Side-chain edits in a minibinder against an Achromobacter molecular chaperone

A phenylalanine in a β-strand of the target, an Achromobacter molecular chaperone, was the landmark of the binding site. The 70-residue starting minibinder paired its last strand with that strand and set a valine and a tyrosine against the aromatic residue. All structures were computed, and every effect on binding was a prediction drawn from the modelled interface rather than a measurement.

Target sequence: MFRRFCALLCLACATLLPPAAQSNVVMGGTRIIYPAEEREVTLRLSNDGSQPALVQAWIDDGDMDVGPDEVSVPFIIMPPLARINPGKGQTLRIAYAPSANIPSDRESVFWMNVLDVPPLPSAQVANHMQLAFRSRIKLFFRPMGLPGTVADAAAQLRWRVVQAGKGPTLQVRNDSAFHVSLTSVELRLPEGRTMSLPSRMLAPRSVTELDDGKLPHAAGAKGAVVFEWINDYGATVRRESRLDP

Starting binder sequence: MRTISYKIKADPDDPYDEDREVAMKITVEDPKGKKQIELVRIIVPRKGGKSHEIQVKTNPPKLKVFVEIF

1. The edit p.Ser5His replaced a serine in the binder's first strand that only grazed target Phe133. The substitution was predicted to reduce affinity greatly, and the starting design was retained. The variant could not be placed on the target with confidence. An imidazole ring may have needed more room than this position offered, although the serine's faint contact did not establish a cause.

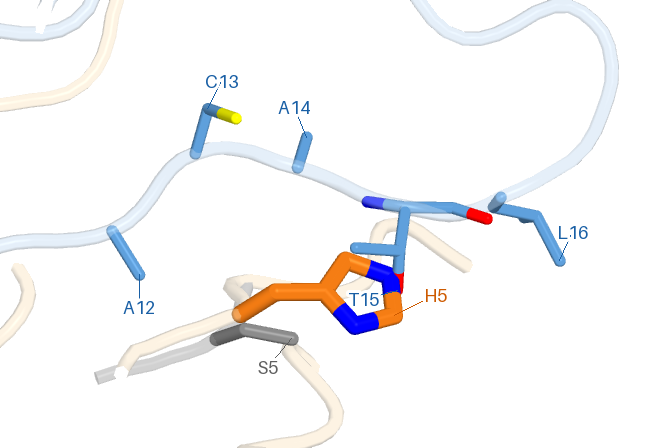
The p.Ser5His variant is laid onto the earlier design's pose, with the old side chain gray, the new one orange and target residues Ala12 to Leu16 blue. The close-ups each come from a single predicted structure, whose polar contacts are dashed; only those that persist from model to model count as bonds in the text.

2. The edit p.Val65Phe enlarged a residue in the binder's last strand, where the valine formed backbone hydrogen bonds with target Ala132 and Arg134 and rested against Phe133. The predicted effect was much weaker binding than the starting design's, and the edit was dropped. No reliable bound arrangement emerged. Valine is compact and favors β-strands, and a phenyl ring probably crowded the space where the two strands met.

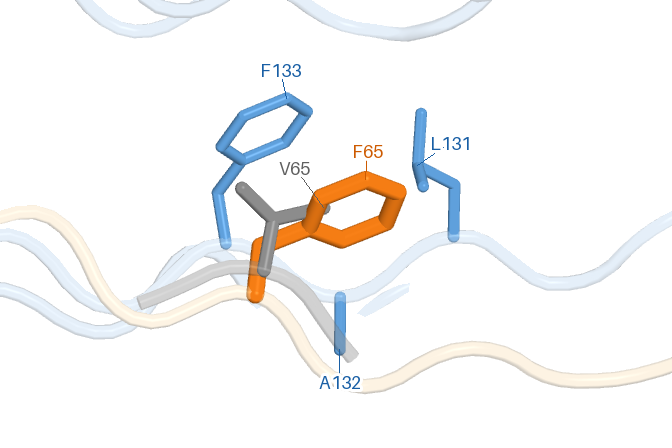
The p.Val65Phe variant is overlaid on the earlier pose beside target Leu131, Ala132 and Phe133.

3. The edit p.Phe70Leu changed the binder's terminal residue, which lay against target Thr183 and hydrogen-bonded through its backbone to Arg31. It yielded a binder predicted to grip more firmly than the starting design, and this became the best design so far. Leu70 kept the Arg31 bond but not the Thr183 contact. Elsewhere, binder Lys9 gained a hydrogen bond to target Ser46, and binder Pro12 and Asp14 met target Gly28 and Tyr233, respectively. Binder Asp11 lost its salt bridge to target Arg44, and binder Tyr16 left target Ala235. The gain may have come from this wider resettling more than from leucine itself.

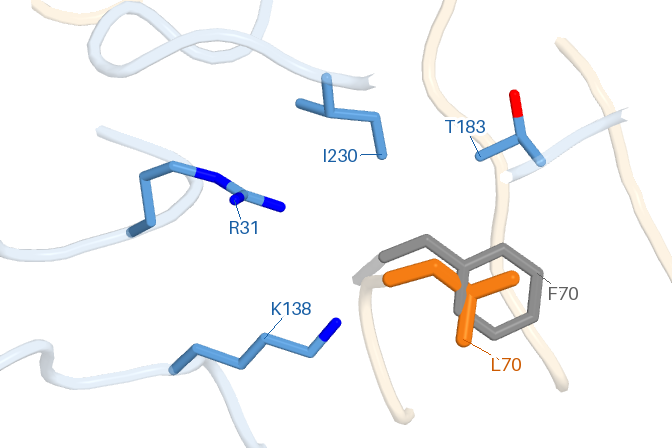
The p.Phe70Leu edit is shown with target Arg31, Lys138, Thr183 and Ile230.

4. The edit p.Leu70Ile exchanged that leucine, linked by its backbone to target Arg31, for its isomer. The computed verdict was a large impairment relative to the best design so far, so leucine stayed. Ile70 preserved the hydrogen bond and reached target Ile230, while binder Pro12 lost contact with target Gly28. Branching next to the backbone may have fitted poorly here, but the contacts did not explain so large a loss.

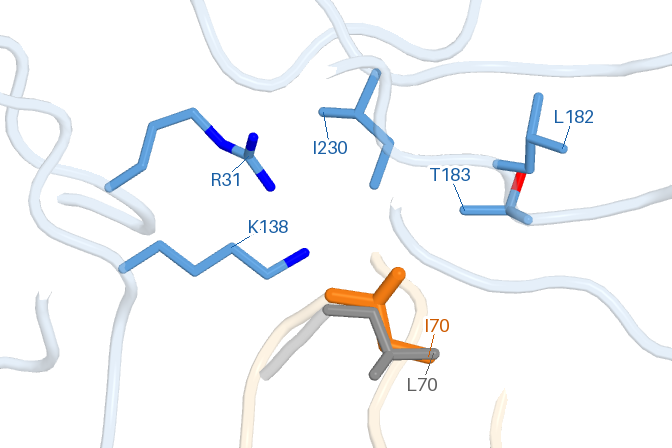
The p.Leu70Ile edit is shown among target Arg31, Lys138, Leu182, Thr183 and Ile230.

5. The edit p.Ala10Leu enlarged a binder loop residue that brushed target Gly28 and Gly29. The substitution was predicted to enhance affinity and was carried forward alongside Leu70. Leu10 lightly touched both glycines and also target Thr30. Binder Tyr16 regained target Ala235, whereas binder Ile4 and Pro12 lost contact with target Phe133 and Gly28, respectively. The longer nonpolar side chain may have covered the target's glycine loop better, though such light contacts gave only weak support for this.

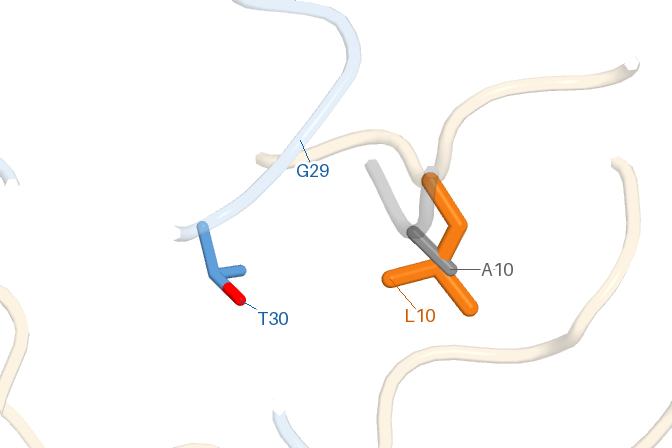
The p.Ala10Leu edit appears next to target Gly29 and Thr30.

6. The edits p.Pro15Asp and p.Pro60Asn removed two binder loop prolines, the first resting on target Tyr233 and the second skimming target Met129. The expected effect was stronger binding, and both entered the best design so far. Asp15 and Asn60 made only marginal contact with those same partners, while binder Leu70 settled against target Thr183. Releasing proline's backbone constraint may have let the binder seat better, but neither edit could be credited alone.

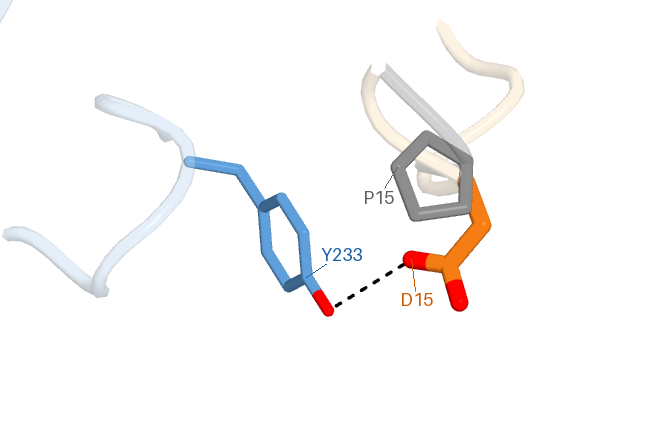
The p.Pro15Asp edit is shown beside target Tyr233.

7. The edits p.Val65Met and p.Val67Gln both fell in the binder's last strand. Val65 paired with the backbone of target Ala132 and Arg134 and touched Phe133, while Val67 paired with target Arg134 and Arg136. The resulting binder was predicted to grip far less firmly than the best design so far and was set aside. Its position on the target was uncertain. Replacing two β-branched residues with long, flexible ones plausibly undermined the pairing. As in variant 2, position 65 had grown, although here either edit could have been responsible.

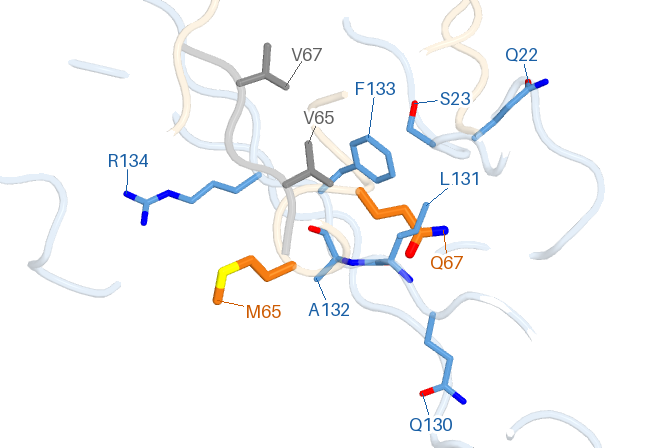
The p.Val65Met and p.Val67Gln variant is laid onto the earlier pose with target Gln22, Ser23 and Gln130 to Arg134.

8. The edit p.Asp14Arg reversed the charge of a binder loop residue that leaned on target Tyr233. The prediction was a probable impairment, and aspartate was kept. Arg14 retained only a glancing contact with the tyrosine. The short acidic side chain may have held this loop against the ring better than a long, mobile cation could.

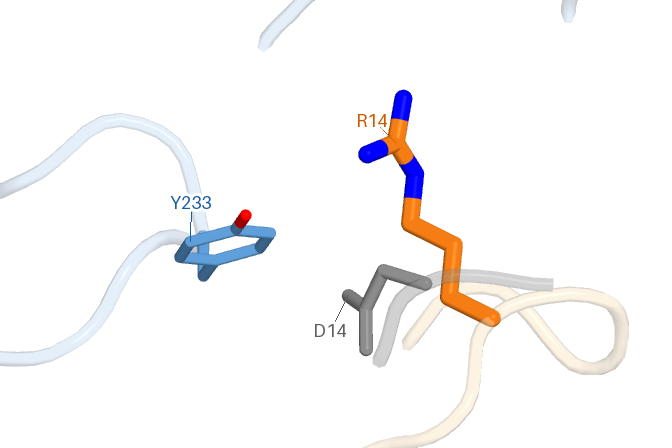
The p.Asp14Arg edit appears with target Tyr233.

9. The edits p.Arg20Phe and p.Leu63Ser altered separate parts of the interface. Arg20, in the binder's second strand, lay along target Tyr233, Gly234 and Ala235 and hydrogen-bonded to the Tyr233 backbone. Leu63, in the last strand, nestled against target Met129 and Leu131 and paired with Gln130 and Ala132. Together the substitutions were predicted to reduce affinity sharply, and neither was kept. Phe20 still touched Gly234 and Ala235 but lacked the hydrogen bond, and Ser63 lost the pairing and scarcely reached Leu131. Binder Ser5 also detached from target Ala21 to Ser23, although binder Lys9 and Pro61 gained contacts with target Met27 and Met129, respectively. Loss of the polar anchor, the hydrophobic one or both probably accounted for the decline.

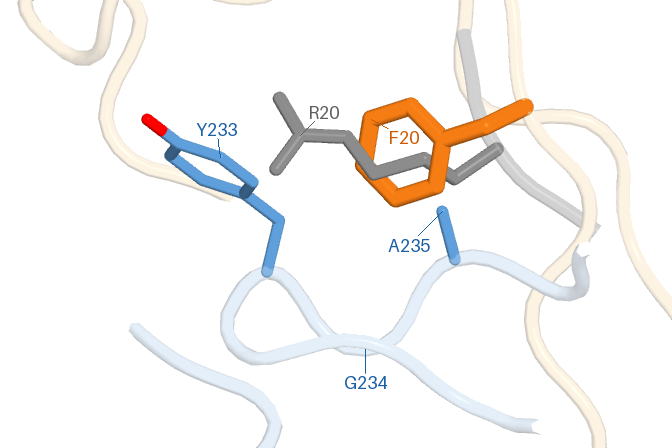
The p.Arg20Phe edit is shown against target Tyr233, Gly234 and Ala235.

10. The edits p.Tyr6Asp and p.Ile69Met changed the binder's first and last strands. Tyr6 touched target Phe133 and hydrogen-bonded to Ser135, while Ile69 contacted target Thr30 and Ile137 and paired with the Arg136 backbone. Modelled binding became much weaker, leaving the best design so far unchanged. The binder adopted a different pose, in which neither new residue held a consistent target contact. A charge beside Phe133 and the loss of a strand-favoring isoleucine were both plausible causes, and they could not be separated.

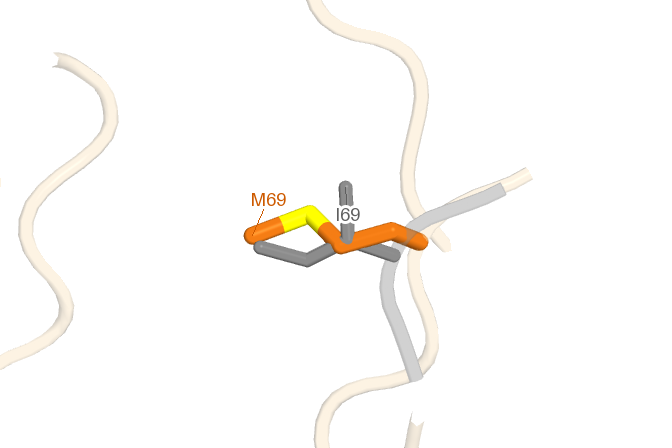
The p.Ile69Met edit is shown with the old binder laid onto the new pose and no target residue near enough to draw.

11. The edits p.Lys9Asp and p.Asp13Trp replaced two charged binder residues. Lys9, in the first strand, formed a salt bridge with target Asp48, hydrogen-bonded to Ser46, touched Val26 and paired with the Gly29 backbone. Asp13, in the following loop, formed a salt bridge with target Arg44. The variant was predicted to grip about as firmly as the best design so far and was not adopted. Asp9 kept only the backbone bond, and Trp13 found no lasting partner. The lost salt bridges apparently contributed little, as is common where water competes for charged groups.

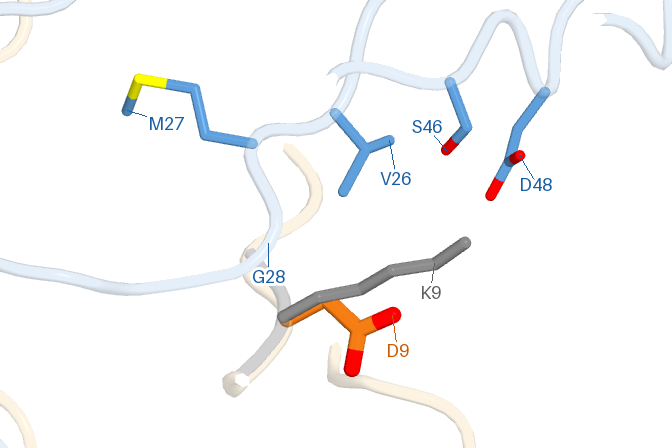
The p.Lys9Asp edit is shown with target Val26, Met27, Gly28, Ser46 and Asp48.

12. The edit p.Arg2Asn shortened and neutralized a residue early in the binder's first strand that rested on target Met129. The computed outcome was a probable wash, and arginine remained. Asn2 maintained the contact, suggesting that it required neither a positive charge nor a long side chain.

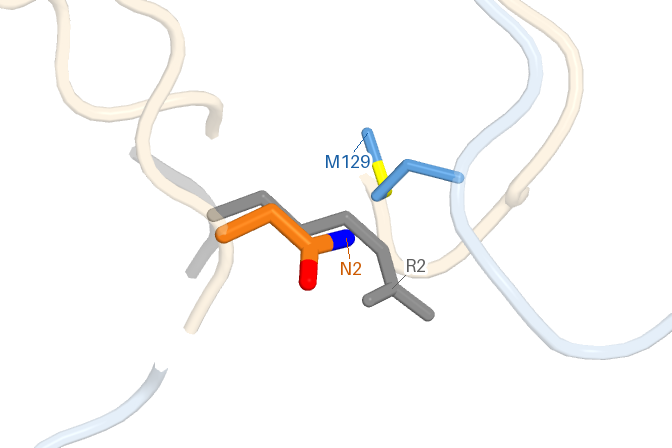
The p.Arg2Asn edit appears beside target Met129.

13. The edits p.Arg2Ala and p.Arg41Lys replaced the same arginine at target Met129 and another in the binder's third strand. Arg41 hydrogen-bonded to the backbone and side chain of target Thr183 and formed a salt bridge with Glu228. The substitutions were predicted to be neutral for affinity and were not carried forward. Ala2 touched target Met129 and Pro19, and binder Thr3 gained a backbone bond to Pro19. Lys41 lost the bond to the threonine's side chain but kept the other interactions. Lysine therefore seemed an adequate cation here, unless the two edits offset each other.

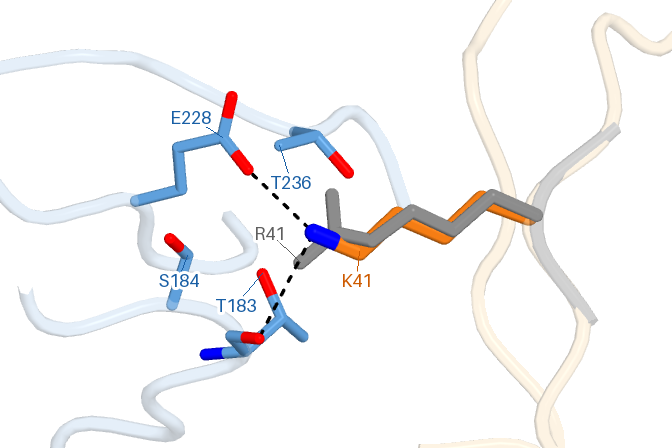
The p.Arg41Lys edit is shown among target Thr183, Ser184, Glu228 and Thr236.

14. The edit p.Glu21Asn removed a negative charge from the binder's second strand, where the glutamate sat near the like-charged target Glu228 and hydrogen-bonded through its backbone to Thr236. The predicted effect was weaker binding, so glutamate stayed. Asn21 kept that bond and added backbone pairing and close contact with Thr236, while binder Lys9 lost its hydrogen bond to target Ser46. These changes did not explain the result, since variant 11 had lost the Ser46 bond without evident cost.

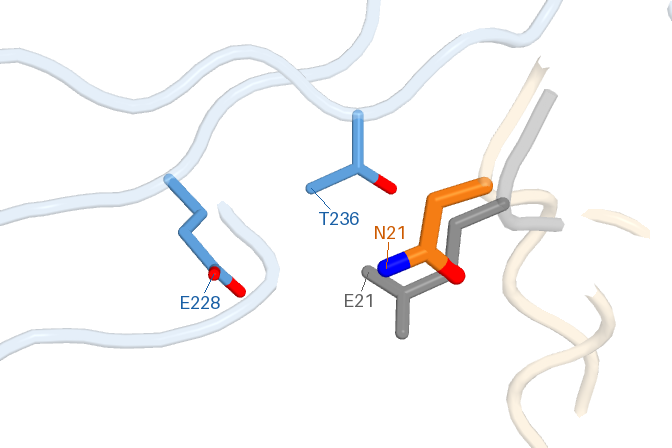
The p.Glu21Asn edit is shown with target Glu228 and Thr236.

15. The edit p.Arg20Glu reversed the charge of the binder residue that lay along target Tyr233 to Ala235 and bonded to the Tyr233 backbone. It yielded a binder expected to grip far less firmly than the best design so far, and it was discarded. No dependable placement on the target was obtained. Glutamate, like the phenylalanine of variant 9, could not donate arginine's side-chain hydrogen bond, which suggested that this bond was an important anchor. The negative charge may have added to the penalty.

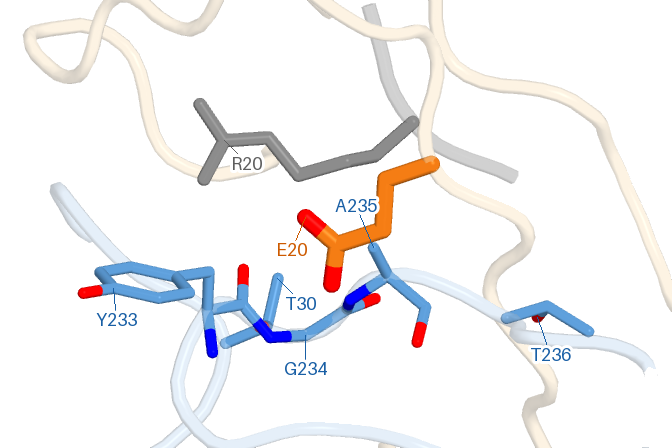
The p.Arg20Glu variant is overlaid on the earlier pose with target Thr30 and Tyr233 to Thr236.

16. The edit p.Leu70Phe restored the binder's original terminal residue in place of a leucine that now touched target Thr183 as well as bonding to Arg31. The prediction was a probable wash, and leucine was retained. Phe70 made the same contacts. Leucine's advantage in variant 3 thus appeared to depend on the rest of the binder, whose loops had since changed.

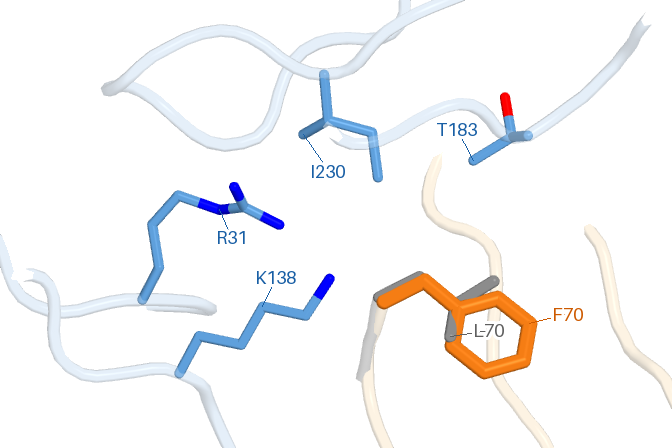
The p.Leu70Phe edit appears with target Arg31, Lys138, Thr183 and Ile230.

The best design overall was variant 6, which carried p.Ala10Leu, p.Pro15Asp, p.Pro60Asn and p.Phe70Leu. Its interface was modelled with confidence, and its predicted binding was far better than that of the starting design.

Final binder sequence: MRTISYKIKLDPDDDYDEDREVAMKITVEDPKGKKQIELVRIIVPRKGGKSHEIQVKTNNPKLKVFVEIL

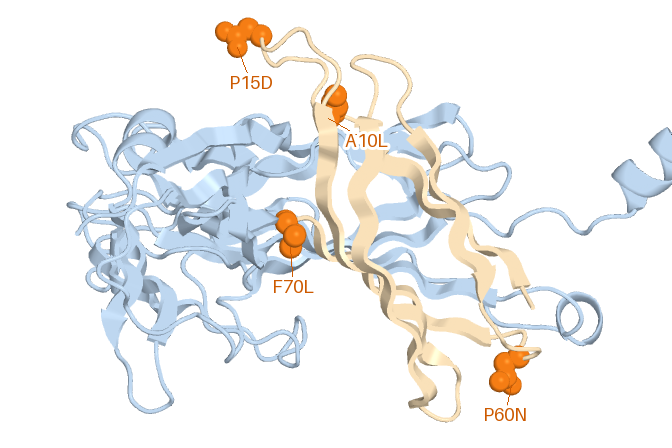
The whole final complex is shown with the target pale blue, the binder pale orange and the side chains that differ from the start as orange spheres.

The predictions favored a binder whose last strand paired with target Gln130 to Arg136 through aliphatic residues: Leu63 and the β-branched Val65, Val67 and Ile69. In the binder's first strand they favored a small residue at position 5 and an aromatic Tyr6 against target Phe133. Around target Tyr233 they favored the binder's hydrogen-bond donor Arg20 and short, acidic Asp14, with Glu21 retained despite a nearby like charge. Single edits supported positions 5, 14, 20, 21 and 65, whereas the evidence for 6, 63, 67 and 69 came only from paired edits.

Predicted gains came from the binder's loops and terminus: leucine at 10, aspartate and asparagine together at 15 and 60, and leucine at 70, where phenylalanine later served about as well. Positions 2, 9, 13 and 41 appeared tolerant of the edits tried. The predictions argued against bulk at 5 or 65, isoleucine at 70, charge reversal at 14 or 20, and polar replacements for the hydrophobic residues along the paired strands.